# Designing a minibinder against DNA recombination-mediator protein A

The target is DNA recombination-mediator protein A, possibly a single domain of it.

Target sequence: MSQSIDLINNIDTLAQELATIQQTGSKRIAMLGSRHVPITHQNLIEMMTYALVLAGNRIITSGATGINSAAIKGAMRADPNALTVILPQSLERQPLESRQQLEQVMHLVENPSNDGLSLAEASYLCNKEIISRCQQLICFAYHDSRTLLQTCRDAEEQRKVVTLFYFD

Starting binder: MSEEDRELLSEFLEALAALANAFLGPKHGKRGGRPRFSKKDYYDALRRLVEVYKKAKESGNEDIATAARKILESFLSYFEQ

Computed backbone of the complex, before any changes:
């Protein structure tokens, strides 16, 4: 009978937010998302991030594989100076393949004082730091991505503009 | 950045958002939602990307043209064609 009003509002909201970002420029946008994401989706995030940086925005993300890695690729393709990557722990705690990409990041922020924490605890603290530095958060998550969903709730509570996109 | 380039970036971002909607499913997962994938919405998004590609080539914006072409190549084989 009727489509979900939430689905229609979500589509309009995403397009509207992206158009607003392009028009205003110079915003600090956090890009966060899941690690286990199909390559087609990663390509989409890479190009979206690339376009956002070309439009004059700055990107803040973390160093995980998947969405974060795709955002790094897109931002560095446009302007490495516009990218900041904040790690939950030290760079040496990252897997080898991630370290190769991260060693090329101009503005890398490590958190070695958190090397003694679990990765989950360190990642949550890292996400709090990331959202504190942004005006907008764009997040790509599965419905069971508890840490990412909590980060989105924290960002909303801090009055950030949050766009949450679910993988099904 | 020229006004033409700014408009092109806006169109590119809008086309990417449409493609994300077609592939990533609904933003909020409510019960009883519509199907996750719409073939019509997918091809509509790709058509918008083709127009971005054409405009980028016509205006000499090779950066956007290359980006649009790469995403088109990545997604055109989704249905094996």
């Amino acid at each position: 009978m009727s489509q979900s009003i939430d689905l229609i509002n979500n589509i309009d909201t995403l397009a509207q937010e992206l158009a607003t970002i392009q028009q205003t420029g110079s915003k600090r946008i956090a890009m966060l998302g899941s690690r286990h994401v199909p390559i087609t989706h990663q390509n989409l995030i890479e190009m979206m991030t690339y376009a956002l940086v070309l439009a004059g925005n700055r990107i803040i993300t973390s160093g995980a594989t998947g969405i974060n890695s795709a955002a790094i690729k897109g931002a560095m393709r446009a302007d490495p100076n516009a990218l900041t990557v904040i790690l939950p722990q030290s760079l040496e705690r990252q897997p080898l393949e991630s370290r190769q990409q991260l060693e090329q990041v101009m503005h890398l922020v490590e958190n070695p004082s958190n090397d003694g924490l679990s990765l989950a605890e360190a990642s949550y603290l890292c996400n709090k730091e990331i959202i504190s530095r942004c005006q907008q958060l764009i997040c790509f998550a599965y419905h069971d991505s508890r840490t990412l969903l909590q980060t989105c709730r924290d960002a909303e509570e801090q009055r950030k503009v949050v766009t949450l996109f679910y993988f099904d | 950045m020229s006004e033409e380039d700014r408009e092109l970036l806006s169109e590119f971002l809008e086309a990417l958002a449409a493609l994300a909607n077609a592939f990533l499913g609904p933003k909020h997962g409510k019960r009883g939602g519509r199907p996750r994938f719409s073939k019509k919405d997918y091809y509509d998004a790709l058509r918008r990307l083709v127009e971005v590609y054409k405009k980028a080539k016509e205006s000499g914006n090779e950066d956007i043209a290359t980006a649009a072409r790469k995403i088109l190549e990545s997604f055109l084989s989704y249905f094996e064609q």

All structures and changes in binding described here are computational predictions, not experimental observations.

## 1. G25K, H28S and A67I

In the binder's strand, G25 grazes target F165 and Y166, and H28 grazes Y166. A67, in its third helix, rests against target Y50. Changing all three brings a large predicted loss. The variant cannot be placed reliably on the target, and the responsible change is unclear.

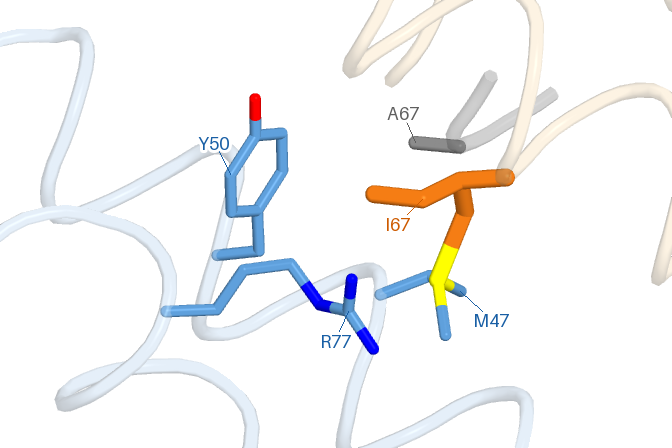
A67I near target M47, Y50 and R77, with the old side chain gray, the new one orange and target residues blue. Only one of the repeated predictions is pictured each time, with dashes for its possible hydrogen bonds; a bond that most other predictions lack is treated as absent in the text.

## 2. R34I and A67I

The binder's loop residue R34, which brushes target I11, becomes isoleucine, as does A67 beside target Y50. The variant ranks far lower than the starting design. No dependable binding arrangement emerges, and the shared A67I becomes a suspect.

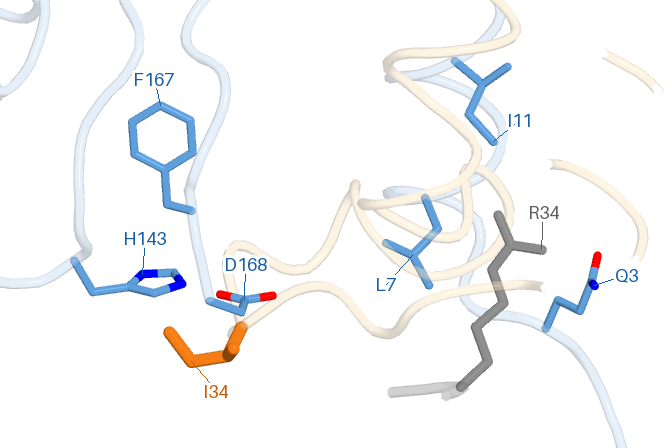
R34I, overlaid on the earlier design's pose, near target L7, I11 and F167.

## 3. A67I

Alone, A67I replaces the methyl group facing target Y50 with a larger, branched side chain. Predicted binding is much weaker, again without a trustworthy pose. Isoleucine is probably too bulky here. This change could account for both earlier losses, leaving its companions unjudged.

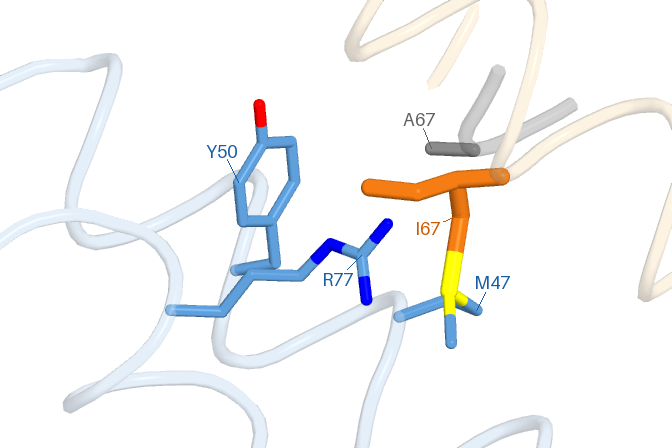
A67I beside target M47, Y50 and R77.

## 4. L9V, F12I and R36F

In the binder's first helix, L9 lies against target A51, L54 and A55, and F12 against A51. Loop residue R36 hydrogen-bonds to the backbone of target D168. The predicted effect of replacing them is strongly negative, and the binder's placement becomes uncertain. Smaller, beta-branched residues may cover the target helix poorly, and phenylalanine cannot supply arginine's hydrogen bond, but these effects are not separated.

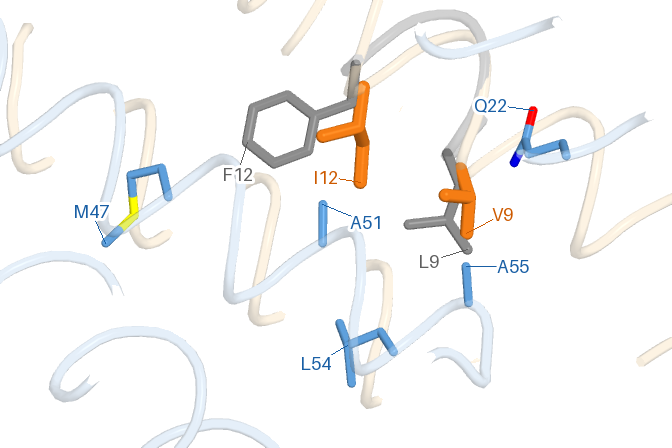
L9V and F12I near target A51, L54 and A55.

## 5. L13G, N21Q and L24F

Binder L13 contacts target Q22, A51 and L52, while N21 meets target I11. L24, just past the first helix, touches target H41, F140, F165 and F167. The combination is computed to be highly unfavorable and yields no reliable complex. L13G is a plausible cause, since glycine removes a hydrophobic side chain and tends to destabilize helices.

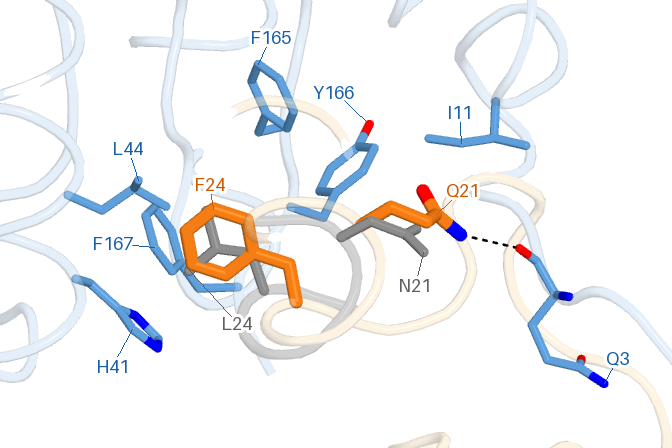
L24F and N21Q near target I11, H41, F165 and F167.

## 6. K27R and D63L

Binder K27, in the strand, skims target N10, T13, T163, L164 and Y166. D63, in the third helix, only just reaches target Y50. This variant ranks far below the starting design and has no convincing pose. Such faint original contacts do not explain the result.

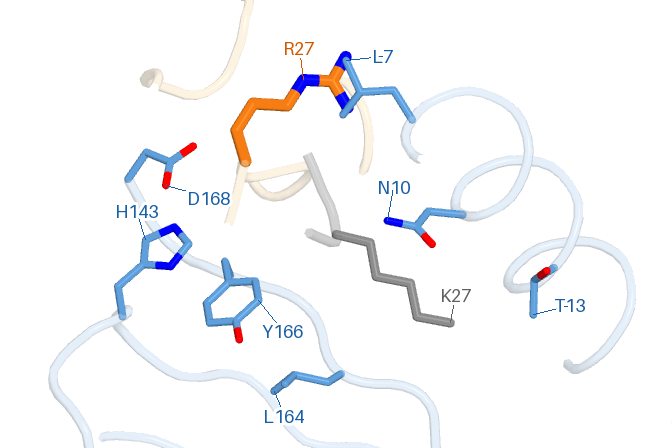
K27R, superimposed on the earlier design's pose, near target N10, T13, L164 and Y166.

## 7. I71V

I71, in the binder's third helix, sits against target N43 and M47, and valine shortens it by one carbon. The result is a predicted gain, making this the best design so far. V71 retains M47 and gives up N43. As at position 67, less bulk may let the helix settle more comfortably.

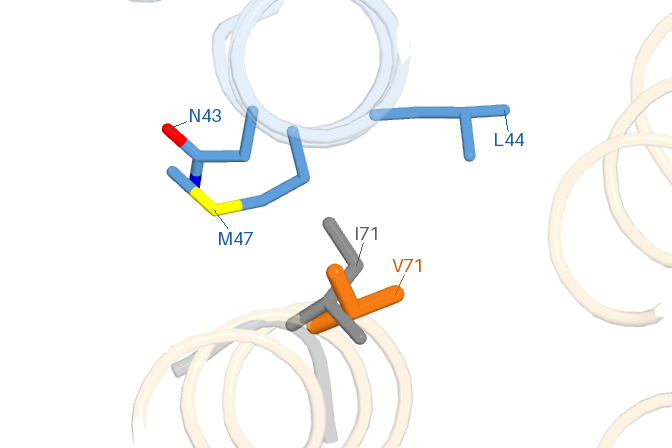
I71V beside target N43, L44 and M47.

## 8. F23Q and S77P

F23 ends the binder's first helix against target H41, while binder S77 lies in a loop without lasting target contact. The variant ranks higher than the best design so far, and both changes are kept.

Q23 hydrogen-bonds to H41, whose polar ring may prefer an amide partner. P77 makes no stable contact but could act through the loop's shape. The pose shifts, adding contacts from binder L24 and H28 to target I11 and Y166, respectively, while binder S74 and Y78 lose their packing with target N43 and T40.

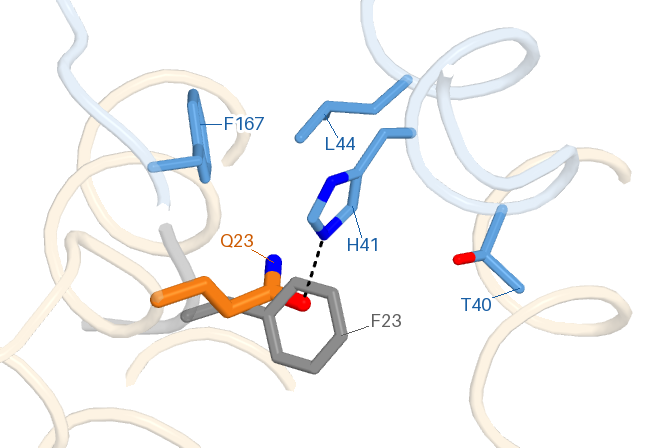
F23Q near target T40, H41 and L44.

## 9. L24F, G25N and K27R

Binder L24 now touches target I11, F165, Y166 and F167. G25 forms a backbone hydrogen bond with target Y166, and K27 grazes target D168. Predicted binding is stronger with the three changes, which all carry forward.

In a shifted pose, F24 reaches target H41, F140, F165, Y166 and F167. N25 loses the backbone bond, R27 finds no steady partner, and binder H28 leaves Y166. The fit of F24 among aromatic rings is therefore the likeliest explanation. L24F and K27R also appeared in variants 5 and 6, so those losses probably reflect their companions or the earlier background.

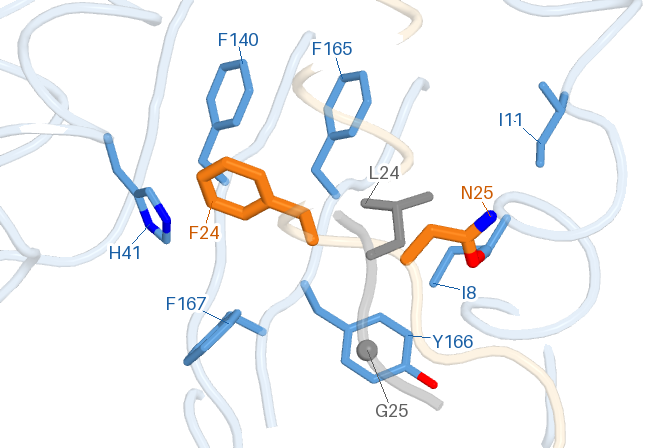
L24F and G25N near target H41, F140, F165, Y166 and F167.

## 10. A17F and P26V

A17, in the binder's first helix, has only marginal contact with target L18 and M48. Strand residue P26 brushes target I8. The pair is computed to be favorable and gives a new best design so far.

F17 nestles among target L18, I21, M48 and F165, apparently filling hydrophobic space that alanine left open. V26 also meets F165, and valine suits a strand better than proline. As the pose shifts, binder N25 contacts and pairs its backbone with target Y166. Binder A20 gains target M48, while binder N21 loses target I11. Either change could contribute.

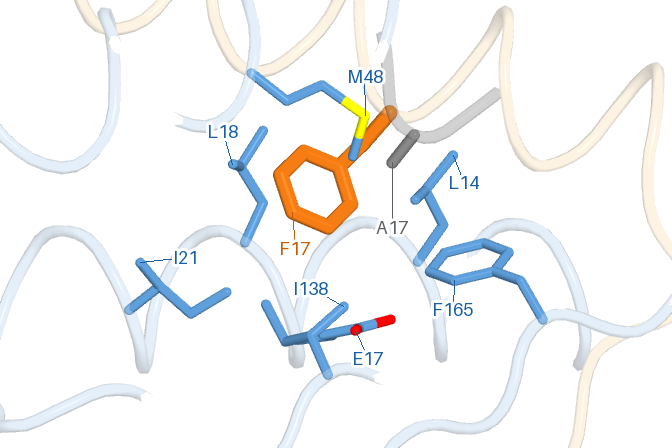
A17F among target L18, I21, M48 and F165.

## 11. S74R

S74, in the binder's third helix, touches target T40 and N43 and hydrogen-bonds to N43. With arginine, the predicted effect is neutral, so serine stays. R74 extends to target I39 but loses the hydrogen bond. Binder K70 loses its salt bridge to target E46 and touches the like-charged target R77, while binder F12 gains target Y50. The added packing and lost polar interactions seem to cancel.

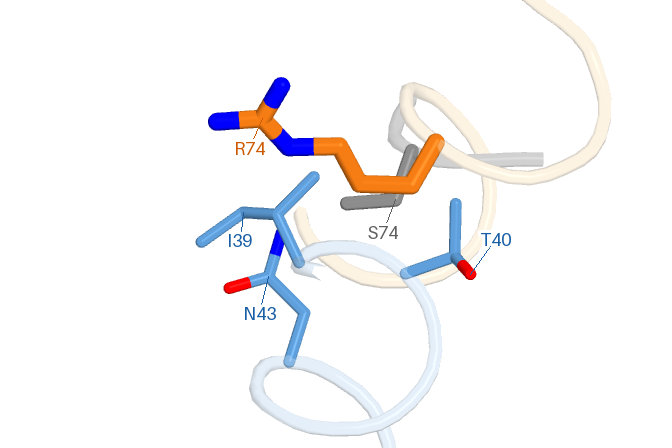
S74R beside target I39, T40 and N43.

## 12. N25K and A67I

Binder N25 lies against target Y166 and pairs with its backbone, while A67 now meets target M47 and Y50. The predicted loss is large, and neither change is kept.

K25 preserves the Y166 contacts and adds a salt bridge to target D168, and I67 additionally reaches target R77. However, binder L19, A20 and S74 lose their packing with target L44, M48 and T40, respectively. Given variant 3, I67 probably wedges the helices away from the target.

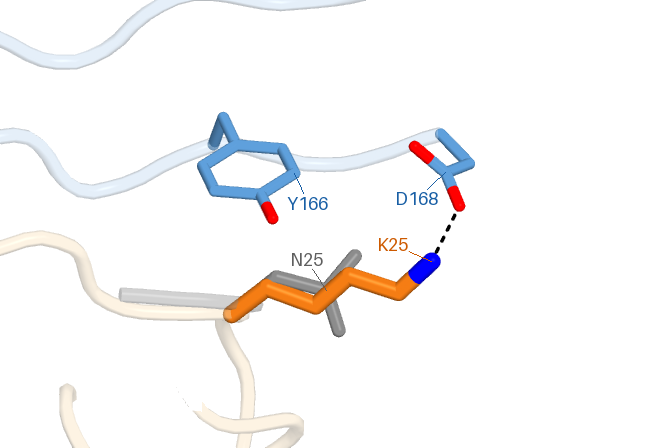
N25K beside target Y166 and D168.

## 13. R27K and F75Y

Binder R27 now touches target L164 and hydrogen-bonds with it backbone to backbone. F75, in the third helix, contacts target T40, H41 and L44. The variant ranks about level with the best design so far and is not adopted.

K27 keeps the L164 contacts and adds a salt bridge to target E156. Y75 hydrogen-bonds to the T40 backbone but leaves H41 and L44. The new polar interactions may merely offset the lost packing.

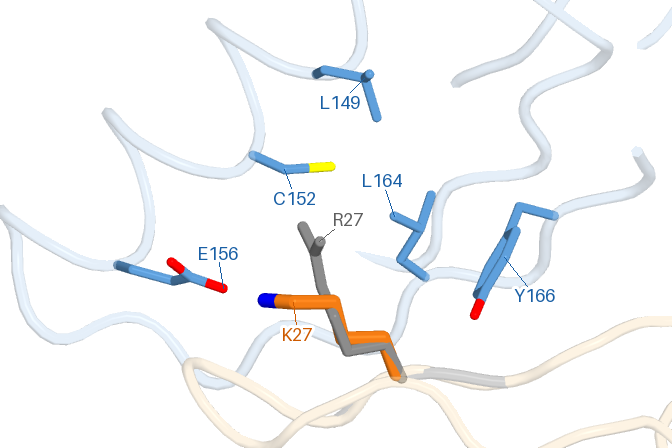
R27K near target E156 and L164.

## 14. N25M and R27H

Binder N25 and R27 rest against target Y166 and L164, respectively, each forming a backbone hydrogen bond with its partner. Predicted binding is essentially unchanged by the replacements, so neither is retained. M25 and H27 preserve these contacts, suggesting that backbone pairing matters more here than side-chain identity.

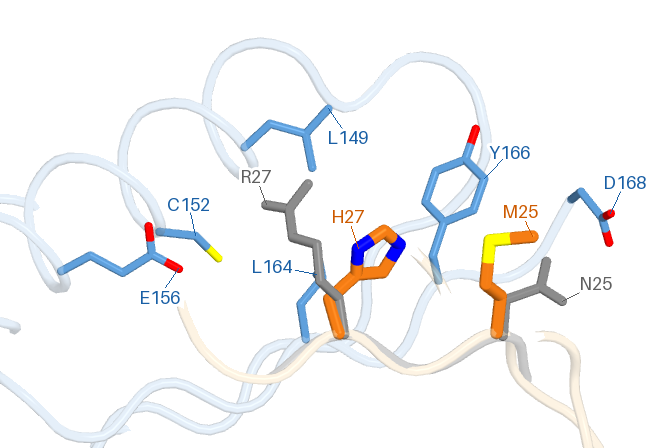
N25M and R27H near target L164, Y166 and D168.

## 15. F24L and S74T

Binder F24 contacts target H41, F140, Y142, F165, Y166 and F167. S74 touches target T40 and hydrogen-bonds to N43. This variant ranks lower than the best design so far and is set aside.

T74 keeps serine's contacts, but L24 loses Y142 and Y166. The pose shifts, breaking the hydrogen bonds from binder Q23 and R27 to target H41 and L164, along with N25's packing against Y166. F24L is the likelier cause, in agreement with variant 9, although it is not isolated.

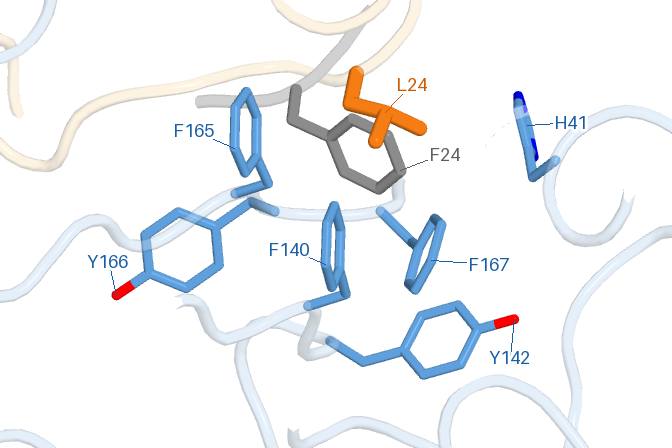
F24L among target H41, F140, Y142, F165, Y166 and F167.

## The final design and what the target favors

The best design overall is variant 10, carrying A17F, F23Q, L24F, G25N, P26V, K27R, I71V and S77P. It ranks far above the start, with a confidently predicted interface.

Final sequence: MSEEDRELLSEFLEALFALANAQFNVRHGKRGGRPRFSKKDYYDALRRLVEVYKKAKESGNEDIATAARKVLESFLPYFEQ

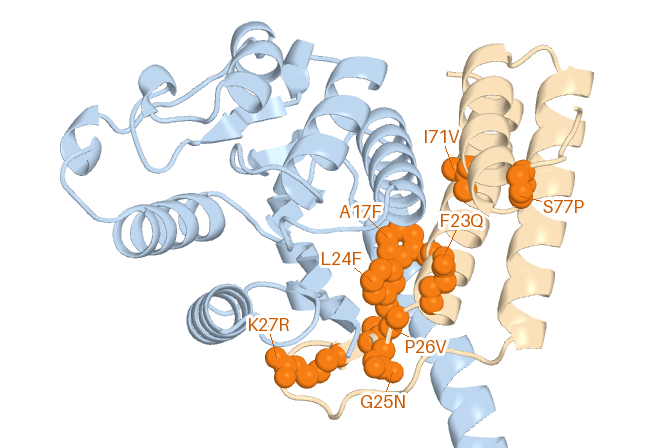
The final complex, with the target pale blue, the binder pale orange and the changed side chains as orange spheres.

The predictions favor hydrophobic coverage of the target's helices and aromatic strand residues. Binder L9, F12, L13 and L16 cover the surface from target L44 to A55. Phenylalanine suits binder position 17, between target L18, I21, M48 and F165, and position 24, among target F140, Y142 and F165 to F167. Glutamine at binder position 23 offers target H41 a hydrogen bond. Most of these preferences are inferred from combined changes.

The binder's strand should pair with the backbone of target L164 and Y166. Valine fits at position 26, while positions 25 and 27 appear to tolerate varied side chains. On the third helix, the predictions favor compact residues facing target M47 and Y50, namely A67 and V71, with S74 and F75 meeting the region from target T40 to L44.

The clearest thing to avoid is isoleucine at binder position 67. Shrinking the hydrophobic residues of the first helix, or F24, also looks risky, and new salt bridges bring no predicted gain in variants that lose packing elsewhere.